# Substitutions in a nanobody modelled against a CheY-like protein

The target is a CheY-like chemotaxis protein from *Novispirillum itersonii*, or possibly one domain of it.

Target sequence: MTHRVLFVDDEKNVLSALRRTFHSDFLVETAGNAPEALKKFMAGEVFAVTITDMDMPGVTGRQLVQQIRRIAPWTARIILTGKPSIDTATEMLANDEIYRYLLKPSSPEKLREAIQEGIQWHIAKVEELGGINPGIILSSVRDLMPGDEITADVVSTQGNVLVRRGSIADAATIDALRRLEEAGRLITRVPVRRFS

Starting nanobody, numbered sequentially along the chain: QVQLVETGGGLVQAGGSLRLSCAASGNIEDFAASGWYRQAPGKQRELVAAILFYGFTLYADSVQGRFTISRDNAKNAVYLQMNSLTPEDTAVYFCNARARNRGRKGSLEYYWGQGTQVTVSS

All structures and binding outcomes here come from prediction, and none has been measured.

## p.Leu52Arg and p.Phe53Glu

In simulations of the complex, the p.Leu52Arg, p.Phe53Glu mutant is predicted to bind far less favorably than the starting design, which remains the incumbent. In the original CDR2, Leu52 rests against target Leu38, Met42 and Gln67, while Phe53 lies on target Arg70 and makes a backbone hydrogen bond to Gln67. The mutant finds no reliable binding orientation. Burying arginine in a largely nonpolar patch is plausibly costly, but the two substitutions cannot be judged separately.

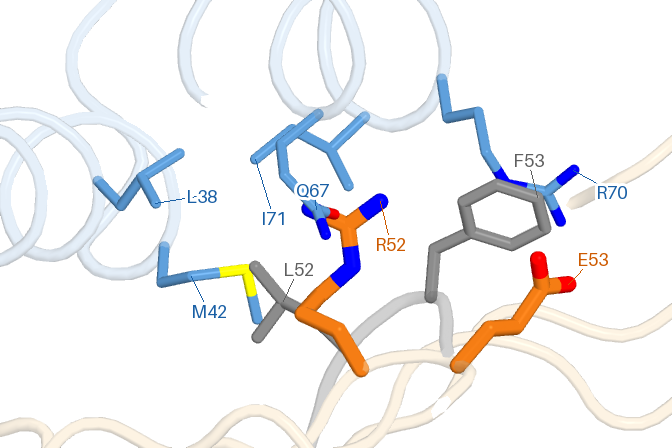
The p.Leu52Arg, p.Phe53Glu mutant is overlaid on the earlier pose near target Leu38, Met42, Gln67 and Arg70, with old side chains gray, new ones orange and target residues blue. In every panel, a dashed line is a polar contact in that particular model; a bond that most other predictions lack is treated as absent in the text.

## p.Leu58Thr

In the models, p.Leu58Thr appears detrimental to binding. Leu58 of CDR2 covers target Pro35 and Leu38; with threonine, the complex cannot be placed with confidence. The shorter, more polar side chain probably covers this hydrophobic helix surface poorly.

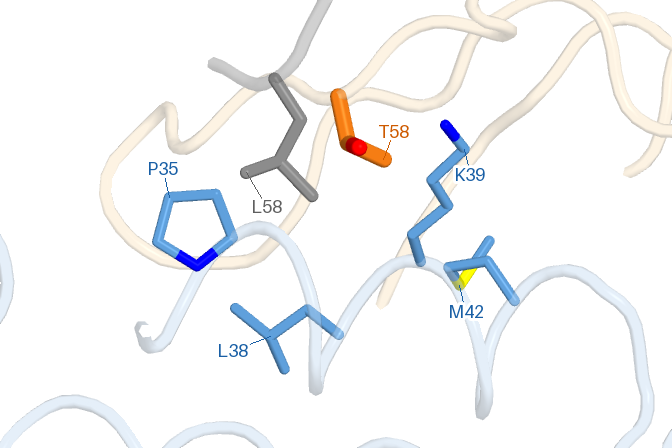
The p.Leu58Thr site is shown with target Pro35, Leu38, Lys39 and Met42.

## p.Ala50Trp and p.Leu108Phe

Next to the incumbent, the p.Ala50Trp, p.Leu108Phe mutant is predicted to bind far worse. Ala50 of CDR2 sits against target Met42. Leu108 of CDR3 touches target Ile71 and Trp74 and forms a backbone hydrogen bond with Asn133. No trustworthy pose emerges for the mutant, and crowding at either enlarged position could be responsible.

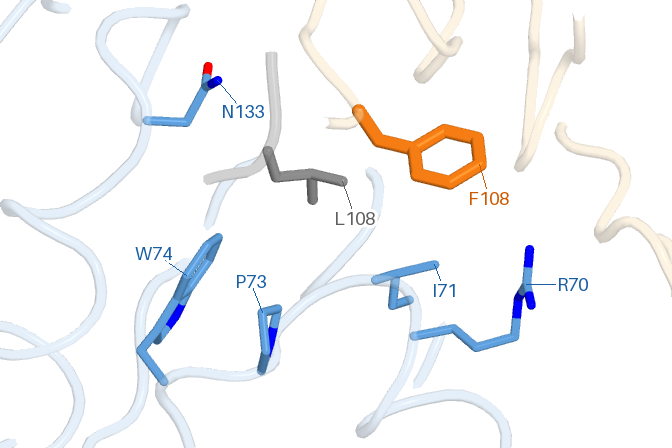
The p.Leu108Phe site is overlaid on the earlier pose beside target Ile71, Pro73, Trp74 and Asn133.

## p.Phe53Leu

Within the binder, p.Phe53Leu increases predicted affinity, and this mutant becomes the incumbent. Like phenylalanine, Leu53 leans on target Arg70 and keeps the backbone hydrogen bond to Gln67. An aromatic ring seems unnecessary here, although the unchanged contacts do not explain the gain.

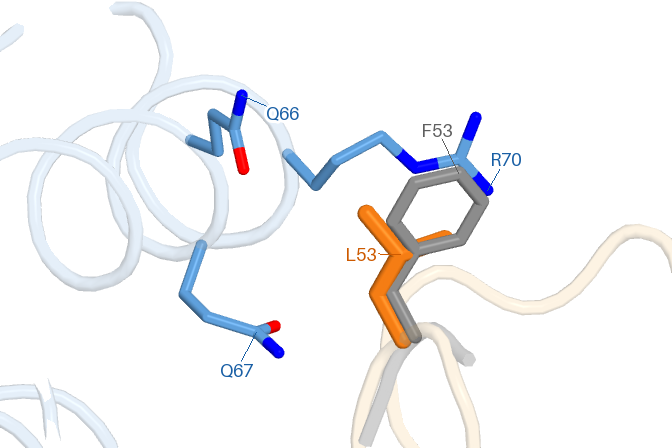
The p.Phe53Leu site is shown with target Gln66, Gln67 and Arg70.

## p.Arg100Glu

In simulations, the p.Arg100Glu mutant is predicted to bind more favorably than the incumbent and replaces it. Arg100 of CDR3 only grazes target Arg69 and Arg70, whose positive charge it shares. Glu100 forms a salt bridge with Arg70, so the gain likely comes from turning repulsion into attraction.

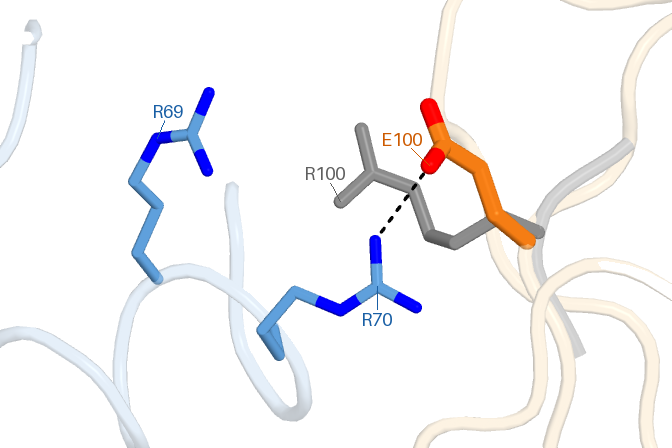
The p.Arg100Glu site is shown with target Arg69 and Arg70.

## p.Phe31Leu

The p.Phe31Leu substitution appears beneficial to modelled binding and is carried forward. Phe31 of CDR1 makes a backbone hydrogen bond with target Arg70, whereas Leu31 has no persistent contact with the target. The contacts do not account for the improvement, which may be indirect.

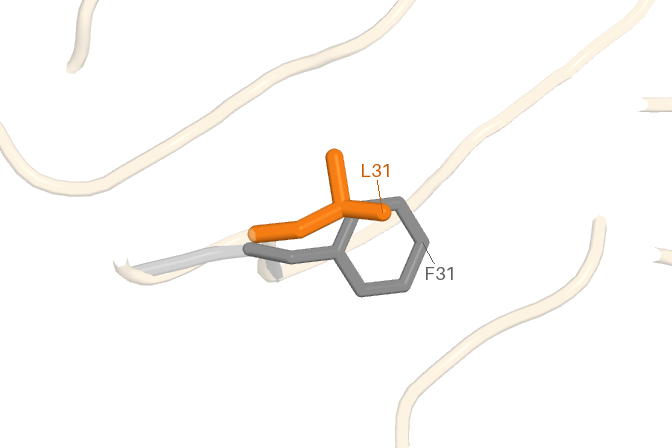
The p.Phe31Leu site is shown with the old binder overlaid on the new pose and no target residue near enough to draw.

## p.Ala32Val

Next to the incumbent, the p.Ala32Val mutant is expected to bind about equally well, and Ala32 stays. Either side chain at this CDR1 position touches target Arg70. The pose shifts: binder Phe56 trades target Pro35 for Gln67, and binder Arg98 gains a hydrogen bond to the backbone of target Phe41. These adjustments apparently balance.

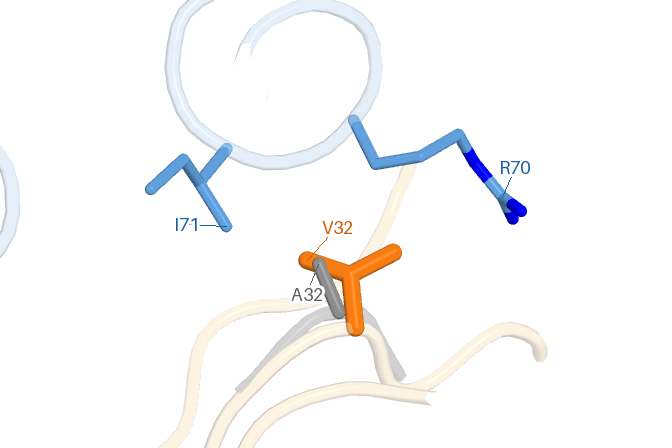
The p.Ala32Val site is shown near target Arg70 and Ile71, with the old binder overlaid on the new pose.

## p.Glu109Asp

Within the binder, p.Glu109Asp leaves predicted affinity essentially unaltered and is not adopted. Neither acid at this CDR3 position engages the target consistently, so shortening the side chain presumably has little to disturb.

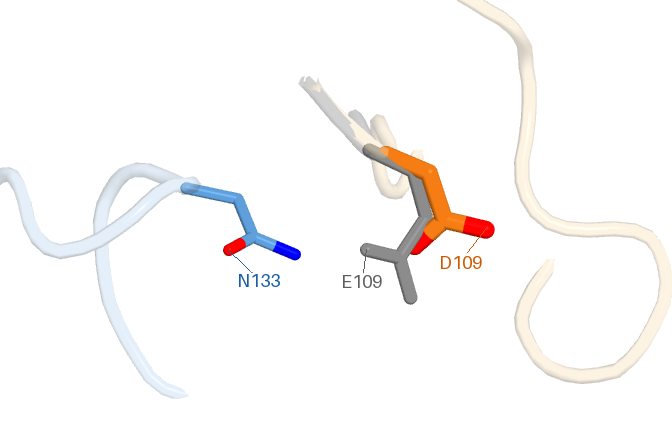
The p.Glu109Asp site is shown near target Asn133, with the old binder overlaid on the new pose.

## p.Arg98Met

In simulations, the p.Arg98Met mutant is predicted to bind less favorably than the incumbent. Both side chains at this CDR3 position lie against target Met42 and Ile71, so packing does not explain the loss. In some other models, Arg98 hydrogen-bonds to the target backbone there, and methionine may suffer for lacking its polar tip.

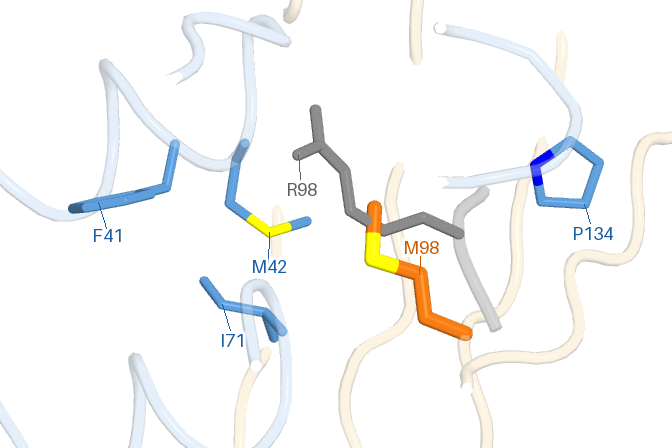
The p.Arg98Met site is shown with target Phe41, Met42, Ile71 and Pro134.

## p.Arg104Met

In the models, p.Arg104Met appears largely inconsequential for binding, and Arg104 is retained. This CDR3 arginine merely brushes target Leu129. Methionine makes no lasting contact, while binder Tyr110 picks up target Gly135. The position seems peripheral.

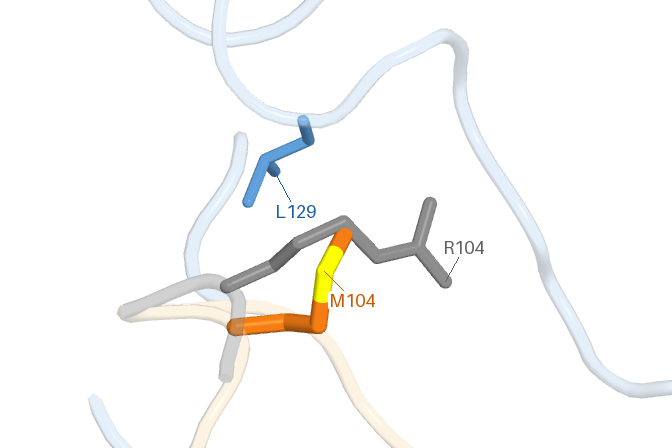
The p.Arg104Met site is shown with target Leu129.

## p.Leu58Tyr

Next to the incumbent, the p.Leu58Tyr mutant is predicted to bind far worse. Leu58 spans target Pro35, Leu38 and Lys39, but tyrosine loses Leu38. Binder Tyr59 also loses its backbone hydrogen bond to target Lys39, although binder Ala32 gains one to target Gln67. Since threonine also fares poorly, the site seems to need leucine's particular size and nonpolar shape.

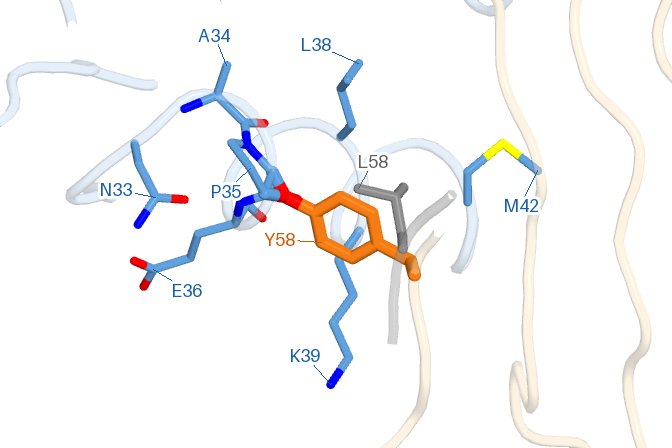
The p.Leu58Tyr site is shown with target residues including Pro35, Leu38, Lys39 and Met42.

## p.Phe56Met and p.Gly106Asp

Within the binder, p.Phe56Met and p.Gly106Asp together increase predicted affinity, giving a new incumbent. In CDR2, Met56 keeps phenylalanine's contact with target Val59 and exchanges Pro35 and Leu38 for Gln67. In CDR3, Gly106 scarcely reaches target Pro73 and Leu129, whereas Asp106 rests on Pro73 and Lys125 and forms salt bridges with Arg69 and Lys125, despite the like charge of target Asp96 nearby.

Elsewhere, binder Arg45 meets target Ile137, and binder Tyr110 and Trp112 engage target Gly135 by packing and hydrogen bonding, respectively. Charge pairing is an attractive explanation, but neither substitution is tested alone.

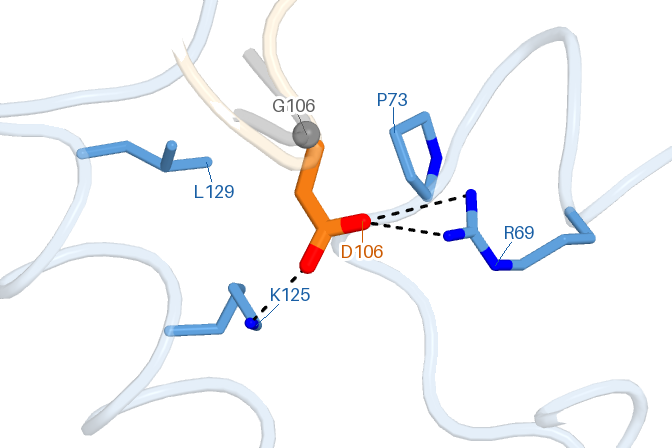
The p.Gly106Asp site is shown with target Arg69, Pro73, Lys125 and Leu129.

## p.Tyr54Phe

In simulations, the p.Tyr54Phe mutant is expected to bind about as favorably as the incumbent, which stands. Either CDR2 ring only skims target Gln67, suggesting that the hydroxyl contributes little. Binder Arg45 loses target Ile137 without evident cost.

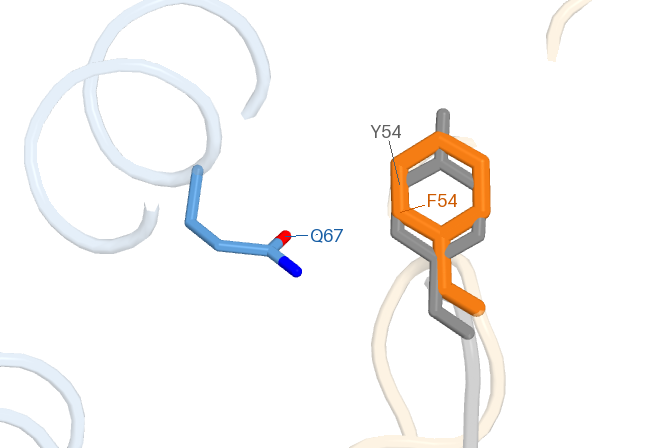
The p.Tyr54Phe site is shown with target Gln67.

## p.Leu52Phe

The p.Leu52Phe substitution appears highly detrimental to modelled binding. Phe52 retains leucine's partners, target Leu38, Met42 and Gln67, and adds Ile71. Binder Met56 also gains target Leu38, and binder Arg98 hydrogen-bonds to the backbone of target Met42.

However, binder Leu53 loses its backbone hydrogen bond to target Gln67, and framework Arg45 and Leu47 part from target Ile137 and Ala43, respectively. The ring probably wedges its neighbors out of place, suggesting that added contact need not mean a better fit.

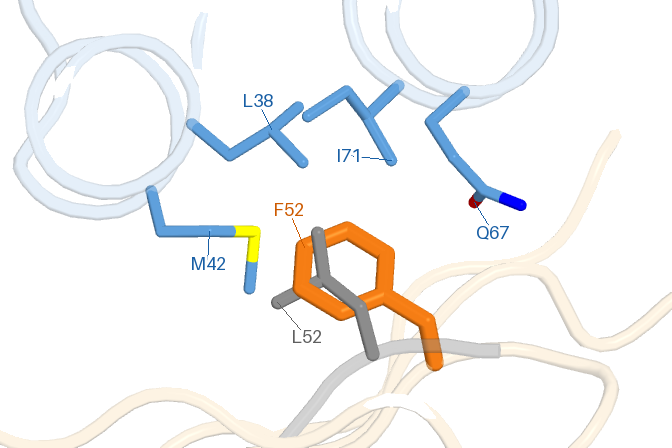
The p.Leu52Phe site is shown with target Leu38, Met42, Gln67 and Ile71.

## p.Leu52Tyr and p.Leu58Phe

Next to the incumbent, the p.Leu52Tyr, p.Leu58Phe mutant is expected to bind far worse. The two CDR2 leucines share target Leu38, and replacing both with rings leaves no dependable model of the complex. Their separate effects are unknown, but the result agrees with the earlier aromatic substitutions at each site.

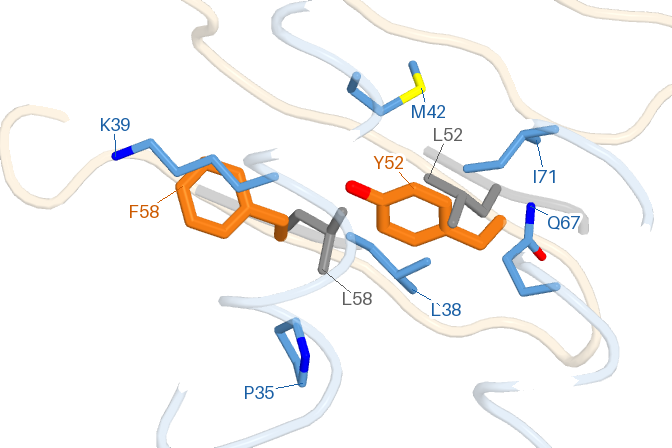
The p.Leu52Tyr and p.Leu58Phe sites are shown with target Pro35, Leu38, Lys39, Met42, Gln67 and Ile71.

## p.Leu58Phe and p.Asp106Ser

Within the binder, p.Leu58Phe and p.Asp106Ser together sharply decrease predicted affinity. Phe58 keeps target Pro35 and Leu38 but loses Lys39. Ser106 forfeits the salt bridges to target Arg69 and Lys125, only grazing Pro73 and Leu129.

The pose shifts, separating binder Leu47 from target Lys39 and binder Met56 from target Gln67, while the hydrogen bond from binder Arg98 moves from the backbone of target Ile71 to that of Met42. Either the added bulk or the lost charge could drive the decline.

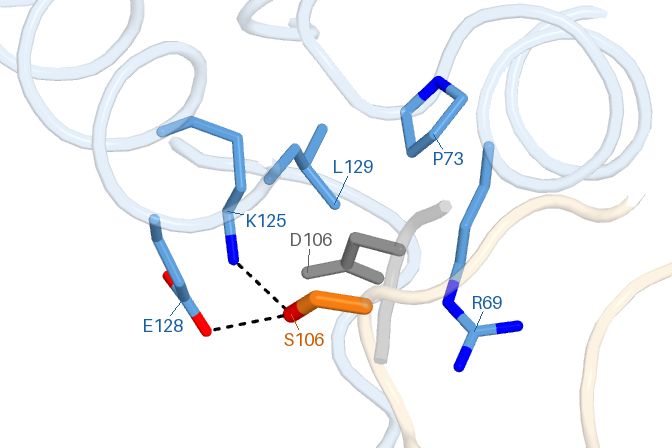
The p.Asp106Ser site is shown with target Arg69, Pro73, Lys125 and Leu129.

## The resulting design

The best design carries p.Phe31Leu, p.Phe53Leu, p.Phe56Met, p.Arg100Glu and p.Gly106Asp. It is predicted to bind far better than the starting nanobody, with a confidently modelled interface.

Final sequence: QVQLVETGGGLVQAGGSLRLSCAASGNIEDLAASGWYRQAPGKQRELVAAILLYGMTLYADSVQGRFTISRDNAKNAVYLQMNSLTPEDTAVYFCNARAENRGRKDSLEYYWGQGTQVTVSS

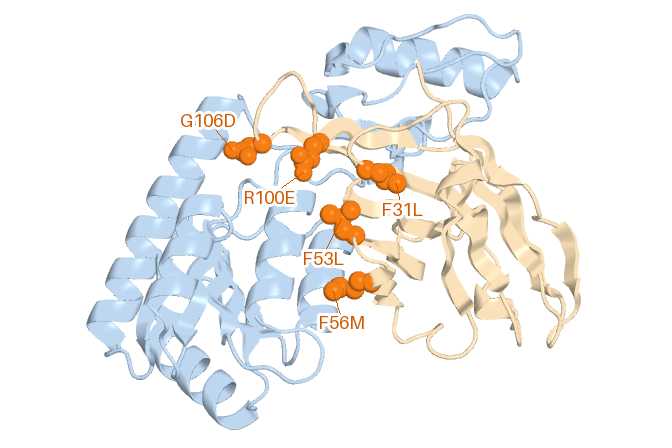
The whole final complex is shown with the target pale blue, the binder pale orange and the side chains that differ from the start as orange spheres.

## What this target wants

The predictions favor close-fitting aliphatic side chains over the helix bearing target Pro35, Leu38 and Met42. Binder Leu52 and Leu58 are the clearest cases, supported by Ala33, Leu47 and Ala50 around target Met42. Leucine is also preferred at binder position 53, against target Arg70.

Around this core, the models favor complementary charge: binder Glu100 with target Arg70 and, less certainly, binder Asp106 with target Arg69 and Lys125. Binder Asp61 pairs with target Lys39 from the start, and arginine is preferred to methionine at binder position 98. Binder Leu108, Tyr110 and Trp112 extend the packing across target Trp74 and the loop from Asn133 to Ile136.

The predictions disfavor aromatic rings at binder positions 52 and 58, threonine at 58, arginine at 100, and enlarging 50 and 108 together. The substitutions tried at binder positions 32, 54, 104 and 109 make little predicted difference.